Interviewer: How does a small helical binder cover a greasy patch bordered by acidic side chains? That is the problem on this phosphoenolpyruvate–glycerone phosphotransferase from Eubacteriales.

The target is MISILIVSHSKALAEGAVEVAKQMADERLPIKAVGGLDDGSIGTDAVRIMEGLYSVYTEEGVLVFVDLGSSVLSTQMAMDLLGDEKMKSNIHIVNAPIVEGSIVAALQASIEDPIESIIEEAENAWKMNKL

The 94-residue starting minibinder is QSLQEIEDLRKYKMLKRQLIALIIRVVPSKVDIPGAKDLDKVERQMKEFLRKVNEVMEKAKTLPQDYRENLQKLKDYFMLQLRKGEAKLAERRS

The two are predicted to dock like this:
């Protein structure tokens, strides 16, 4: 089973996205939130992201969802900090809306879809009709 | 042959996205039930989502078996969420 890490400049945003995604998920699916700085302010911390990656890591793959492009940079730094090319190769930053993408990914992971299909559908989640 | 494979894949992806969207709509209904003011409306919406799921499965009958089996997994997951919503409706009404 793959796992999901949700990274945001806001701890509360990342935690809220996880809460919603867990409604779609098998209870065994690893989903974790990372966000904010130690003083509670808005920001991203590559060390905290690296710790999050370790906590959910599986060789089947980790899908990372982000709020903004600067979270991508912090996540890439976190992946470098792992110091393990095998782990890094199994971590995928998904270019998807943080909420819609992680919901779709959690649902598909719960029915054990192939990771390539999960990434594709998450990337297309912005097209989902809400009306 | 290759054209049929392309057409089947496109149809499968379209139907899969429709099922995913319906699952996402039925899950919030079960979460919203504790605070809902019109339980009959919520129940009618959930039944309409089920009708749409069945329409998707009817359209899927022309697809290769592997695609049909994967769409069935999504329908099974929809039914699980629908059952949870029905249980919450019954709880609110008791």
């Amino acid at each position: 089973m793959i796992s999901i890490l949700i990274v945001s400049h806001s701890k509360a945003l990342a935690e809220g996205a996880v809460e919603v995604a867990k409604q779609m998920a098998d209870e065994r699916l690893p989903i974790k939130a990372v966000g904010g700085l130690d003083d509670g302010s808005i920001g991203t911390d590559a060390v905290r992201i690296m710790e999050g990656l370790y906590s959910v890591y599986t060789e089947e793959g980790v899908l990372v969802f982000v709020d903004l492009g600067s979270s991508v940079l912090s996540t890439q730094m976190a992946m470098d900090l792992l110091g393990d090319e095998k782990m890094k190769s199994n971590i995928h930053i998904v270019n998807a809306p943080i909420v819609e993408g992680s919901i779709v990914a959690a649902l598909q992971a719960s029915i054990e879809d192939p990771i390539e299909s999960i990434i594709e559908e998450a990337e297309n989640a912005w097209k989902m009709n809400k009306l | 042959q290759s054209l049929q494979e392309i057409e089947d894949l496109r149809k499968y992806k379209m139907l899969k996205r429709q099922l995913i969207a319906l699952i996402i709509r039925v899950v919030p209904s079960k979460v919203d039930i504790p605070g809902a003011k019109d339980l009959d409306k919520v129940e009618r919406q959930m039944k309409e989502f089920l009708r749409k799921v069945n329409e998707v499965m009817e359209k899927a009958k022309t697809l290769p078996q592997d695609y049909r089996e994967n769409l069935q997994k999504l329908k099974d997951y929809f039914m699980l969420q629908l059952r949870k919503g029905e249980a919450k409706l019954a709880e609110r009404r008791s």

Designer: It needs nonpolar side chains that fit the patch and polar ones that suit the border. Every structure and outcome here is computed, not measured.

Interviewer: In the binder's third helix, Lys73 grazes target Ile111, while Tyr77 packs against it and hydrogen-bonds to target Met24's backbone. Would glutamate in place of Lys73, with phenylalanine in place of Tyr77, hurt its grip?

Designer: Yes, predicted binding weakens, and no reliable pose emerges. Losing the hydroxyl or adding negative charge near an acidic surface could be responsible.

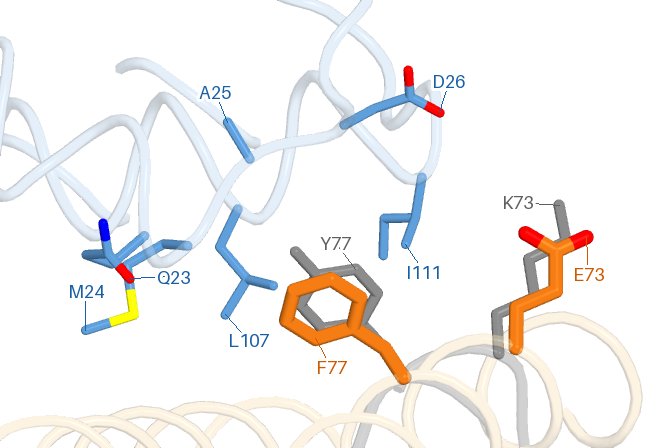
Glutamate at 73 and phenylalanine at 77 near target Met24 and Ile111, with old side chains gray, new ones orange and target residues blue. Each close-up shows one of several predicted models, with close polar atoms joined by dashes; the text goes by what most predictions agree on, which may be fewer bonds.

Interviewer: In the first helix, Lys16 pairs with target Asp113 and hydrogen-bonds to Ser117, and Ile20 rests on target Leu107 and Gln108. Does leucine in place of each improve binding?

Designer: No, predicted binding is on a par, so the parent sequence, our best so far, stays. Both leucines reach target Glu121, and Leu20 keeps isoleucine's partners. Added packing may offset the lost polar bonds.

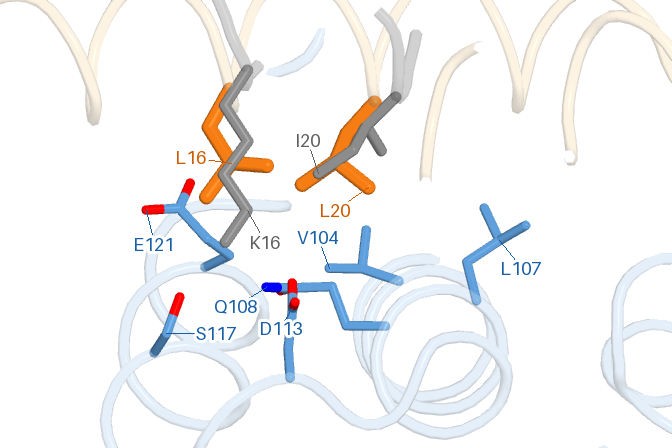
Leucines at 16 and 20 near target Leu107, Gln108, Asp113 and Glu121.

Interviewer: Binder Tyr12 has no steady target contact. How does phenylalanine in its place rank?

Designer: Above the parent sequence in predicted binding, so it carries forward. Phe12 makes no steady contact either, but binder Ile20, Ala21 and Tyr77 gain target Val104, Met128 and Ser110, respectively. The effect seems indirect.

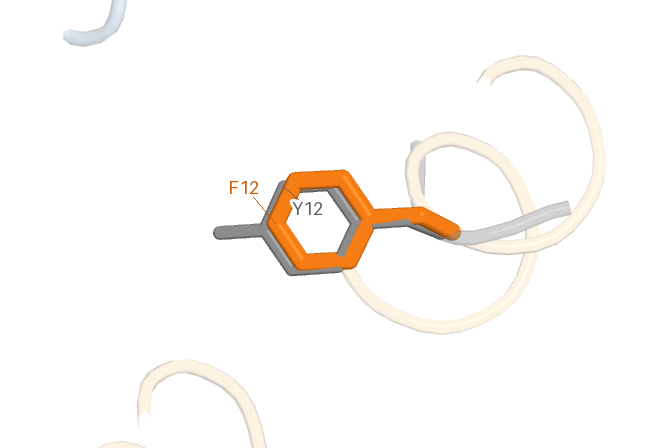
Phenylalanine in place of Tyr12, with no target residue close enough to draw.

Interviewer: Binder Ile23 leans on target Leu107. How does alanine in its place affect recognition?

Designer: Predicted recognition is essentially unchanged, and the parent sequence stays. Ala23 only brushes target Met24 and Leu107, suggesting that bulk here is dispensable.

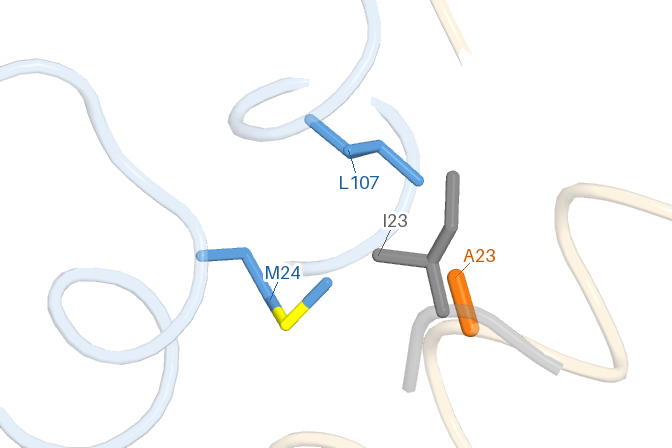
Alanine in place of Ile23, beside target Met24 and Leu107.

Interviewer: Binder Lys13 forms a salt bridge with target Glu120. Does asparagine in its place make a better or worse binder?

Designer: A worse one, as modelled. Short, neutral Asn13 finds no steady partner, so the lost charge pair probably matters.

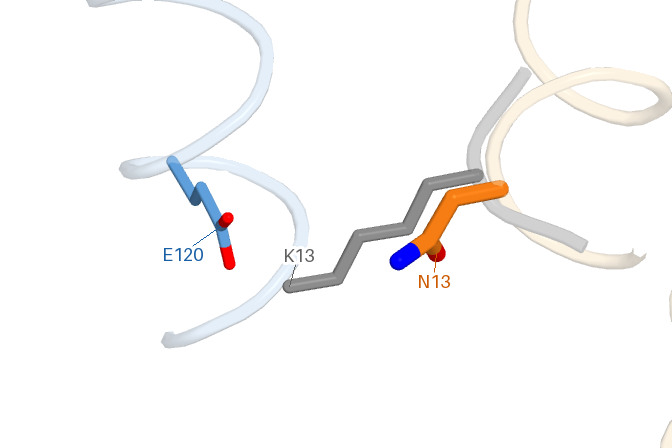
Asparagine in place of Lys13, near target Glu120.

Interviewer: And the consequence of aspartate in place of that same lysine?

Designer: Reduced predicted binding. The bridge to target Glu120 disappears again, and like charges may now repel. Lys13 stays.

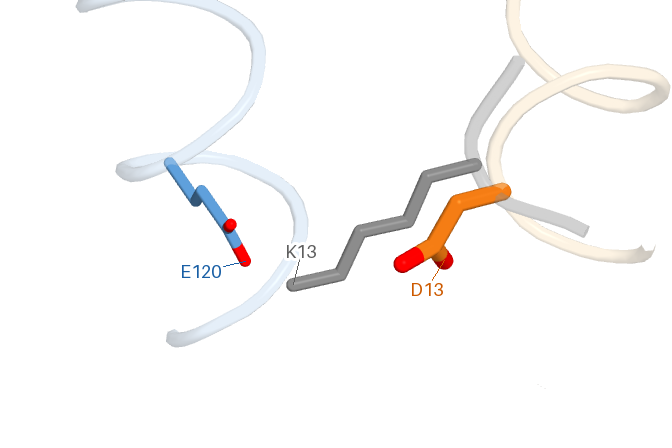
Aspartate in place of Lys13, near target Glu120.

Interviewer: Would leucine in place of Lys16 alone, the partner of target Asp113 and Ser117, hurt the grip?

Designer: Yes, binding is expected to weaken. Leu16 lies against target Glu121, apparently a poor trade for the polar bonds. The earlier candidate that held level also had Leu20 and Tyr12, so context may matter.

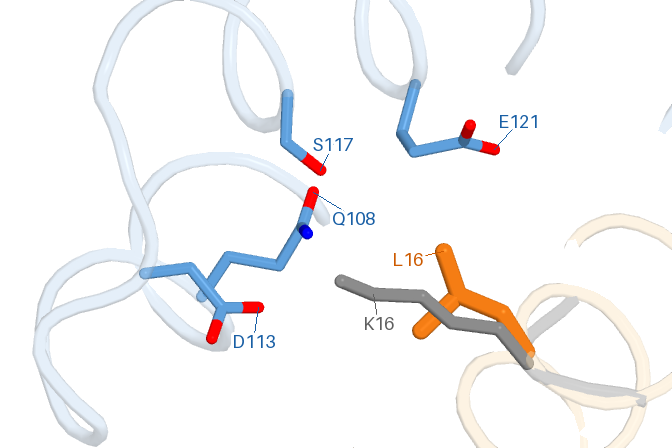
Leucine in place of Lys16, near target Asp113, Ser117 and Glu121.

Interviewer: Does leucine in place of Lys73, which just skims target Ile111, improve binding?

Designer: No, predicted binding declines sharply. Leu73 skims Ile111 too. Binder Ala21 loses target Met128, but the contacts don't explain so large a drop.

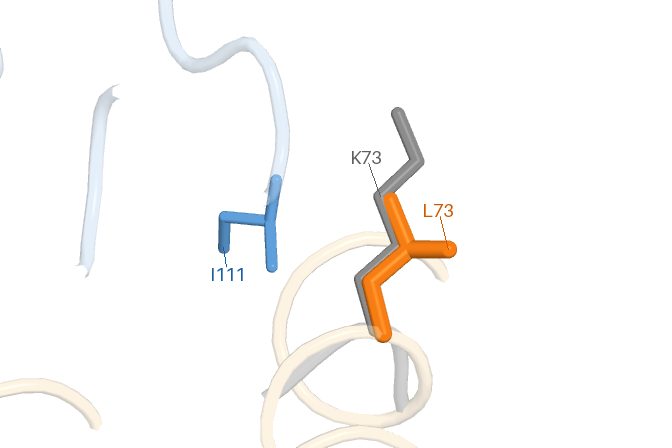
Leucine in place of Lys73, beside target Ile111.

Interviewer: Binder Arg25 lightly touches target Asn129 and Leu131. Where does lysine in its place rank?

Designer: Level with the parent sequence in the predictions, so it isn't adopted. Lys25 has no steady contact, suggesting those touches add little. The Ala21 contact goes here too, so losing it need not be costly.

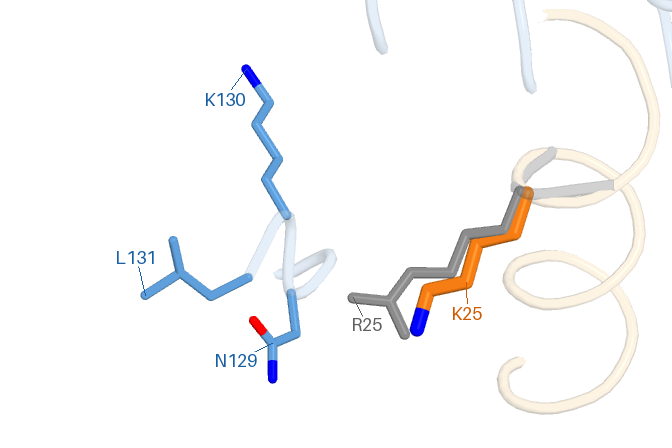
Lysine in place of Arg25, near target Asn129 and Leu131.

Interviewer: Lys84, in the binder's third helix, has no steady target partner. What does methionine in its place do to recognition?

Designer: Computed recognition looks the same, and Lys84 stays. Methionine finds no partner either, which fits a position outside the interface.

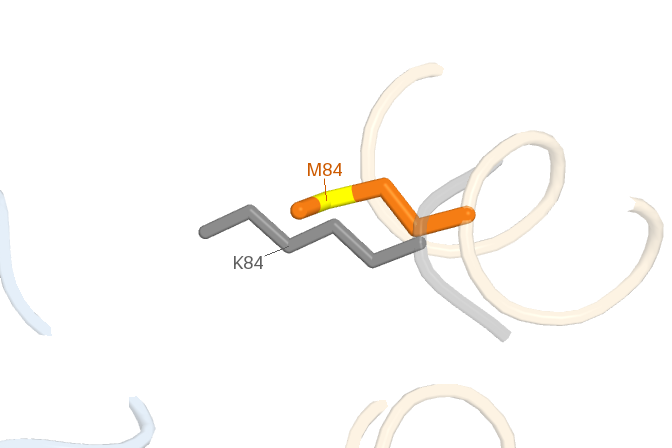
Methionine in place of Lys84, with no target residue close enough to draw.

Interviewer: Binder Phe12 lacks steady target contact, and Ser29 grazes target Gln23. Is the candidate with glycine in place of Phe12 and alanine in place of Ser29 better or worse?

Designer: Worse, by prediction. Neither new residue engages the target, and binder Tyr77 loses target Leu107. Glycine may loosen the helix, though neither substitution is isolated.

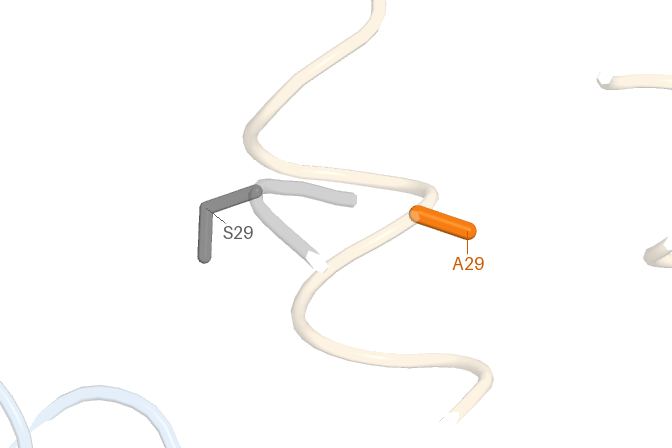
Alanine in place of Ser29, with the old binder laid onto the new pose and no target residue close enough to draw.

Interviewer: Binder Ile20 now covers target Val104, Leu107 and Gln108, while Lys73 brushes Ile111. What follows from valine in place of Ile20 and arginine in place of Lys73?

Designer: Reduced binding is predicted. Arg73 hydrogen-bonds to target Ile111's backbone, but Val20 keeps only Leu107. Thinner packing is a plausible cause, though arginine may contribute.

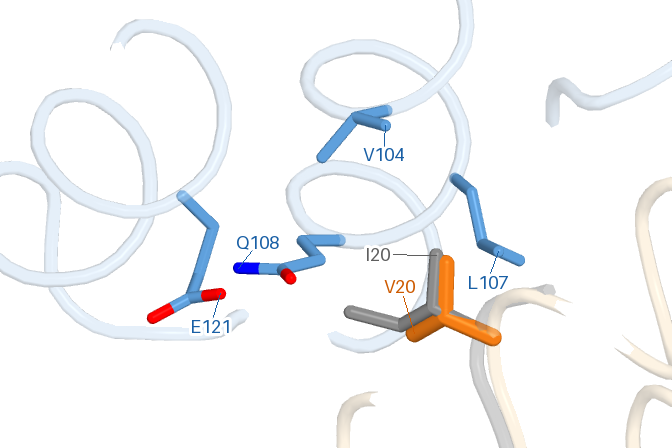
Valine in place of Ile20, near target Val104, Leu107 and Gln108.

Interviewer: Binder Val27 sits against target Met24, and Asn70 hydrogen-bonds to target Asp113. Would threonine in place of Val27, with histidine in place of Asn70, hurt?

Designer: Yes, the modelled grip weakens. Thr27 touches target Gln23 and Met24, and His70 keeps the hydrogen bond, but binder Ile20 loses target Val104. A hydroxyl may suit methionine poorly, though either substitution could be at fault.

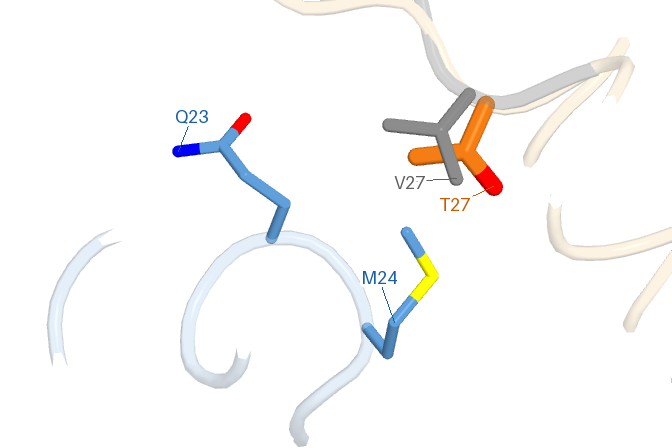
Threonine in place of Val27, beside target Gln23 and Met24.

Interviewer: Binder Ile23 contacts target Leu107, and Lys30 has no steady partner. Does threonine in place of Ile23, with glutamine in place of Lys30, improve binding?

Designer: Yes, predicted binding improves, and both join the parent sequence. Thr23 keeps Leu107, binder Ile24 gains it, and Gln30 reaches target Met24. The extra packing may help, but neither substitution can be credited alone.

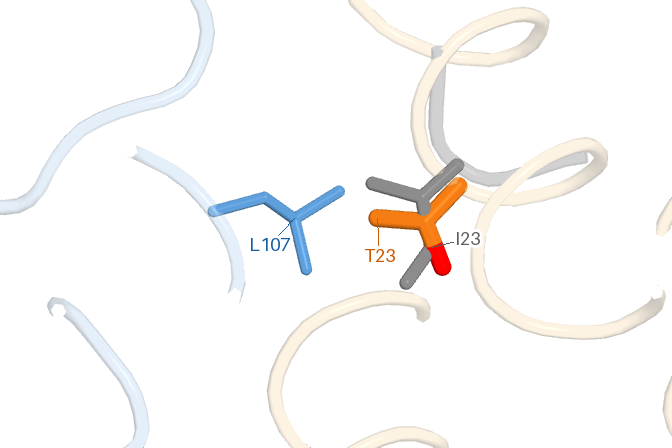
Threonine in place of Ile23, beside target Leu107.

Interviewer: Binder Ile24 nestles among target Met24, Ile103, Leu107 and Met128. How does tyrosine in its place rank?

Designer: Far below the parent sequence in predicted binding. Tyr24 retains only Ile103 and Met128. Its long, polar-tipped ring probably fits this greasy hollow badly.

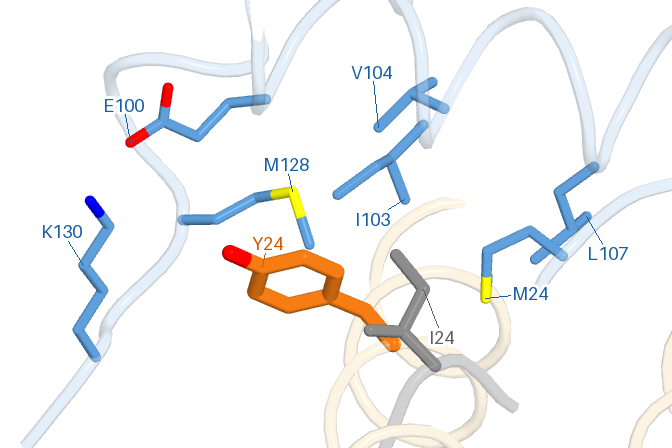
Tyrosine in place of Ile24, among target Met24, Ile103, Leu107 and Met128.

Interviewer: Binder Pro28 makes no steady target contact. How does phenylalanine in its place affect recognition?

Designer: Predicted recognition improves, and the substitution is kept. Phe28 packs against target Val20, Met24 and Ile103, while binder Val31 gains target Gln23 and binder Leu74 gains Leu107. The ring likely covers unused nonpolar surface, and removing proline may steady the helix.

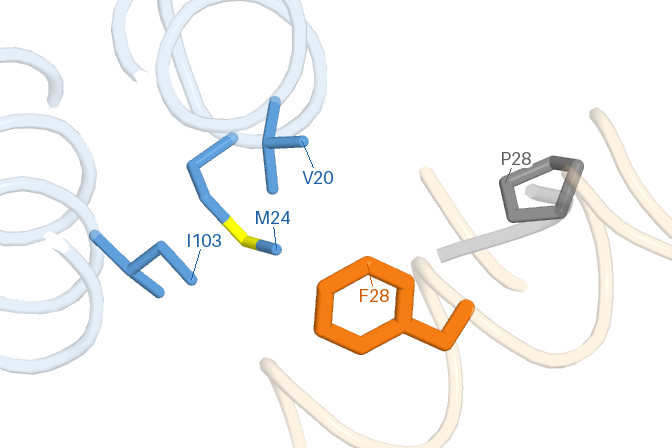
Phenylalanine in place of Pro28, near target Val20, Met24 and Ile103, with the old binder laid onto the new pose.

Interviewer: Which design is best overall?

Designer: That candidate, carrying Phe12, Thr23, Phe28 and Gln30. Its modelled interface is confident, and it is predicted to bind far better than the start.

Its sequence is QSLQEIEDLRKFKMLKRQLIALTIRVVFSQVDIPGAKDLDKVERQMKEFLRKVNEVMEKAKTLPQDYRENLQKLKDYFMLQLRKGEAKLAERRS

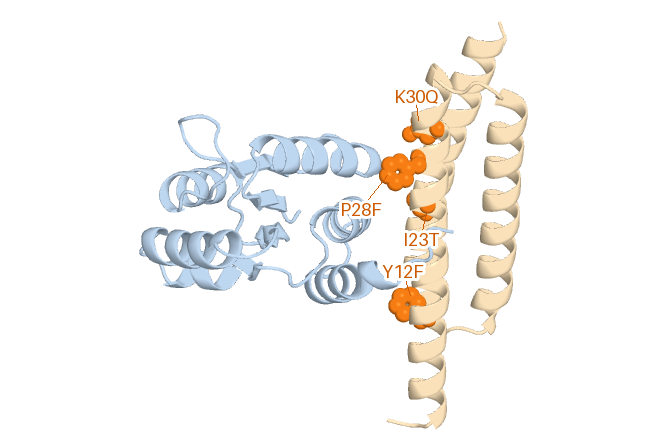
The final complex, with the target pale blue, the binder pale orange and side chains that differ from the start as orange spheres.

Interviewer: So what does this target want?

Designer: The predictions favor a nonpolar core, with binder Ile20 on target Leu107, Ile24 among target Met24, Ile103 and Met128, and Val27 and aromatic Phe28 beside Met24. Binder Leu74 and Tyr77 cover target Ile111, with the tyrosine also bonding to target backbone. Position 23 tolerates smaller side chains, and phenylalanine is preferred to tyrosine at 12.

At the border, they favor positive charge, with binder Lys13, Lys16 and Arg17 facing target Glu120, Asp113 and Glu121. Lys73, which bonds to target Ile111's backbone in the final model, is also worth keeping. They disfavor removing the charge at 13, leucine at 73 or on its own at 16, and tyrosine at 24.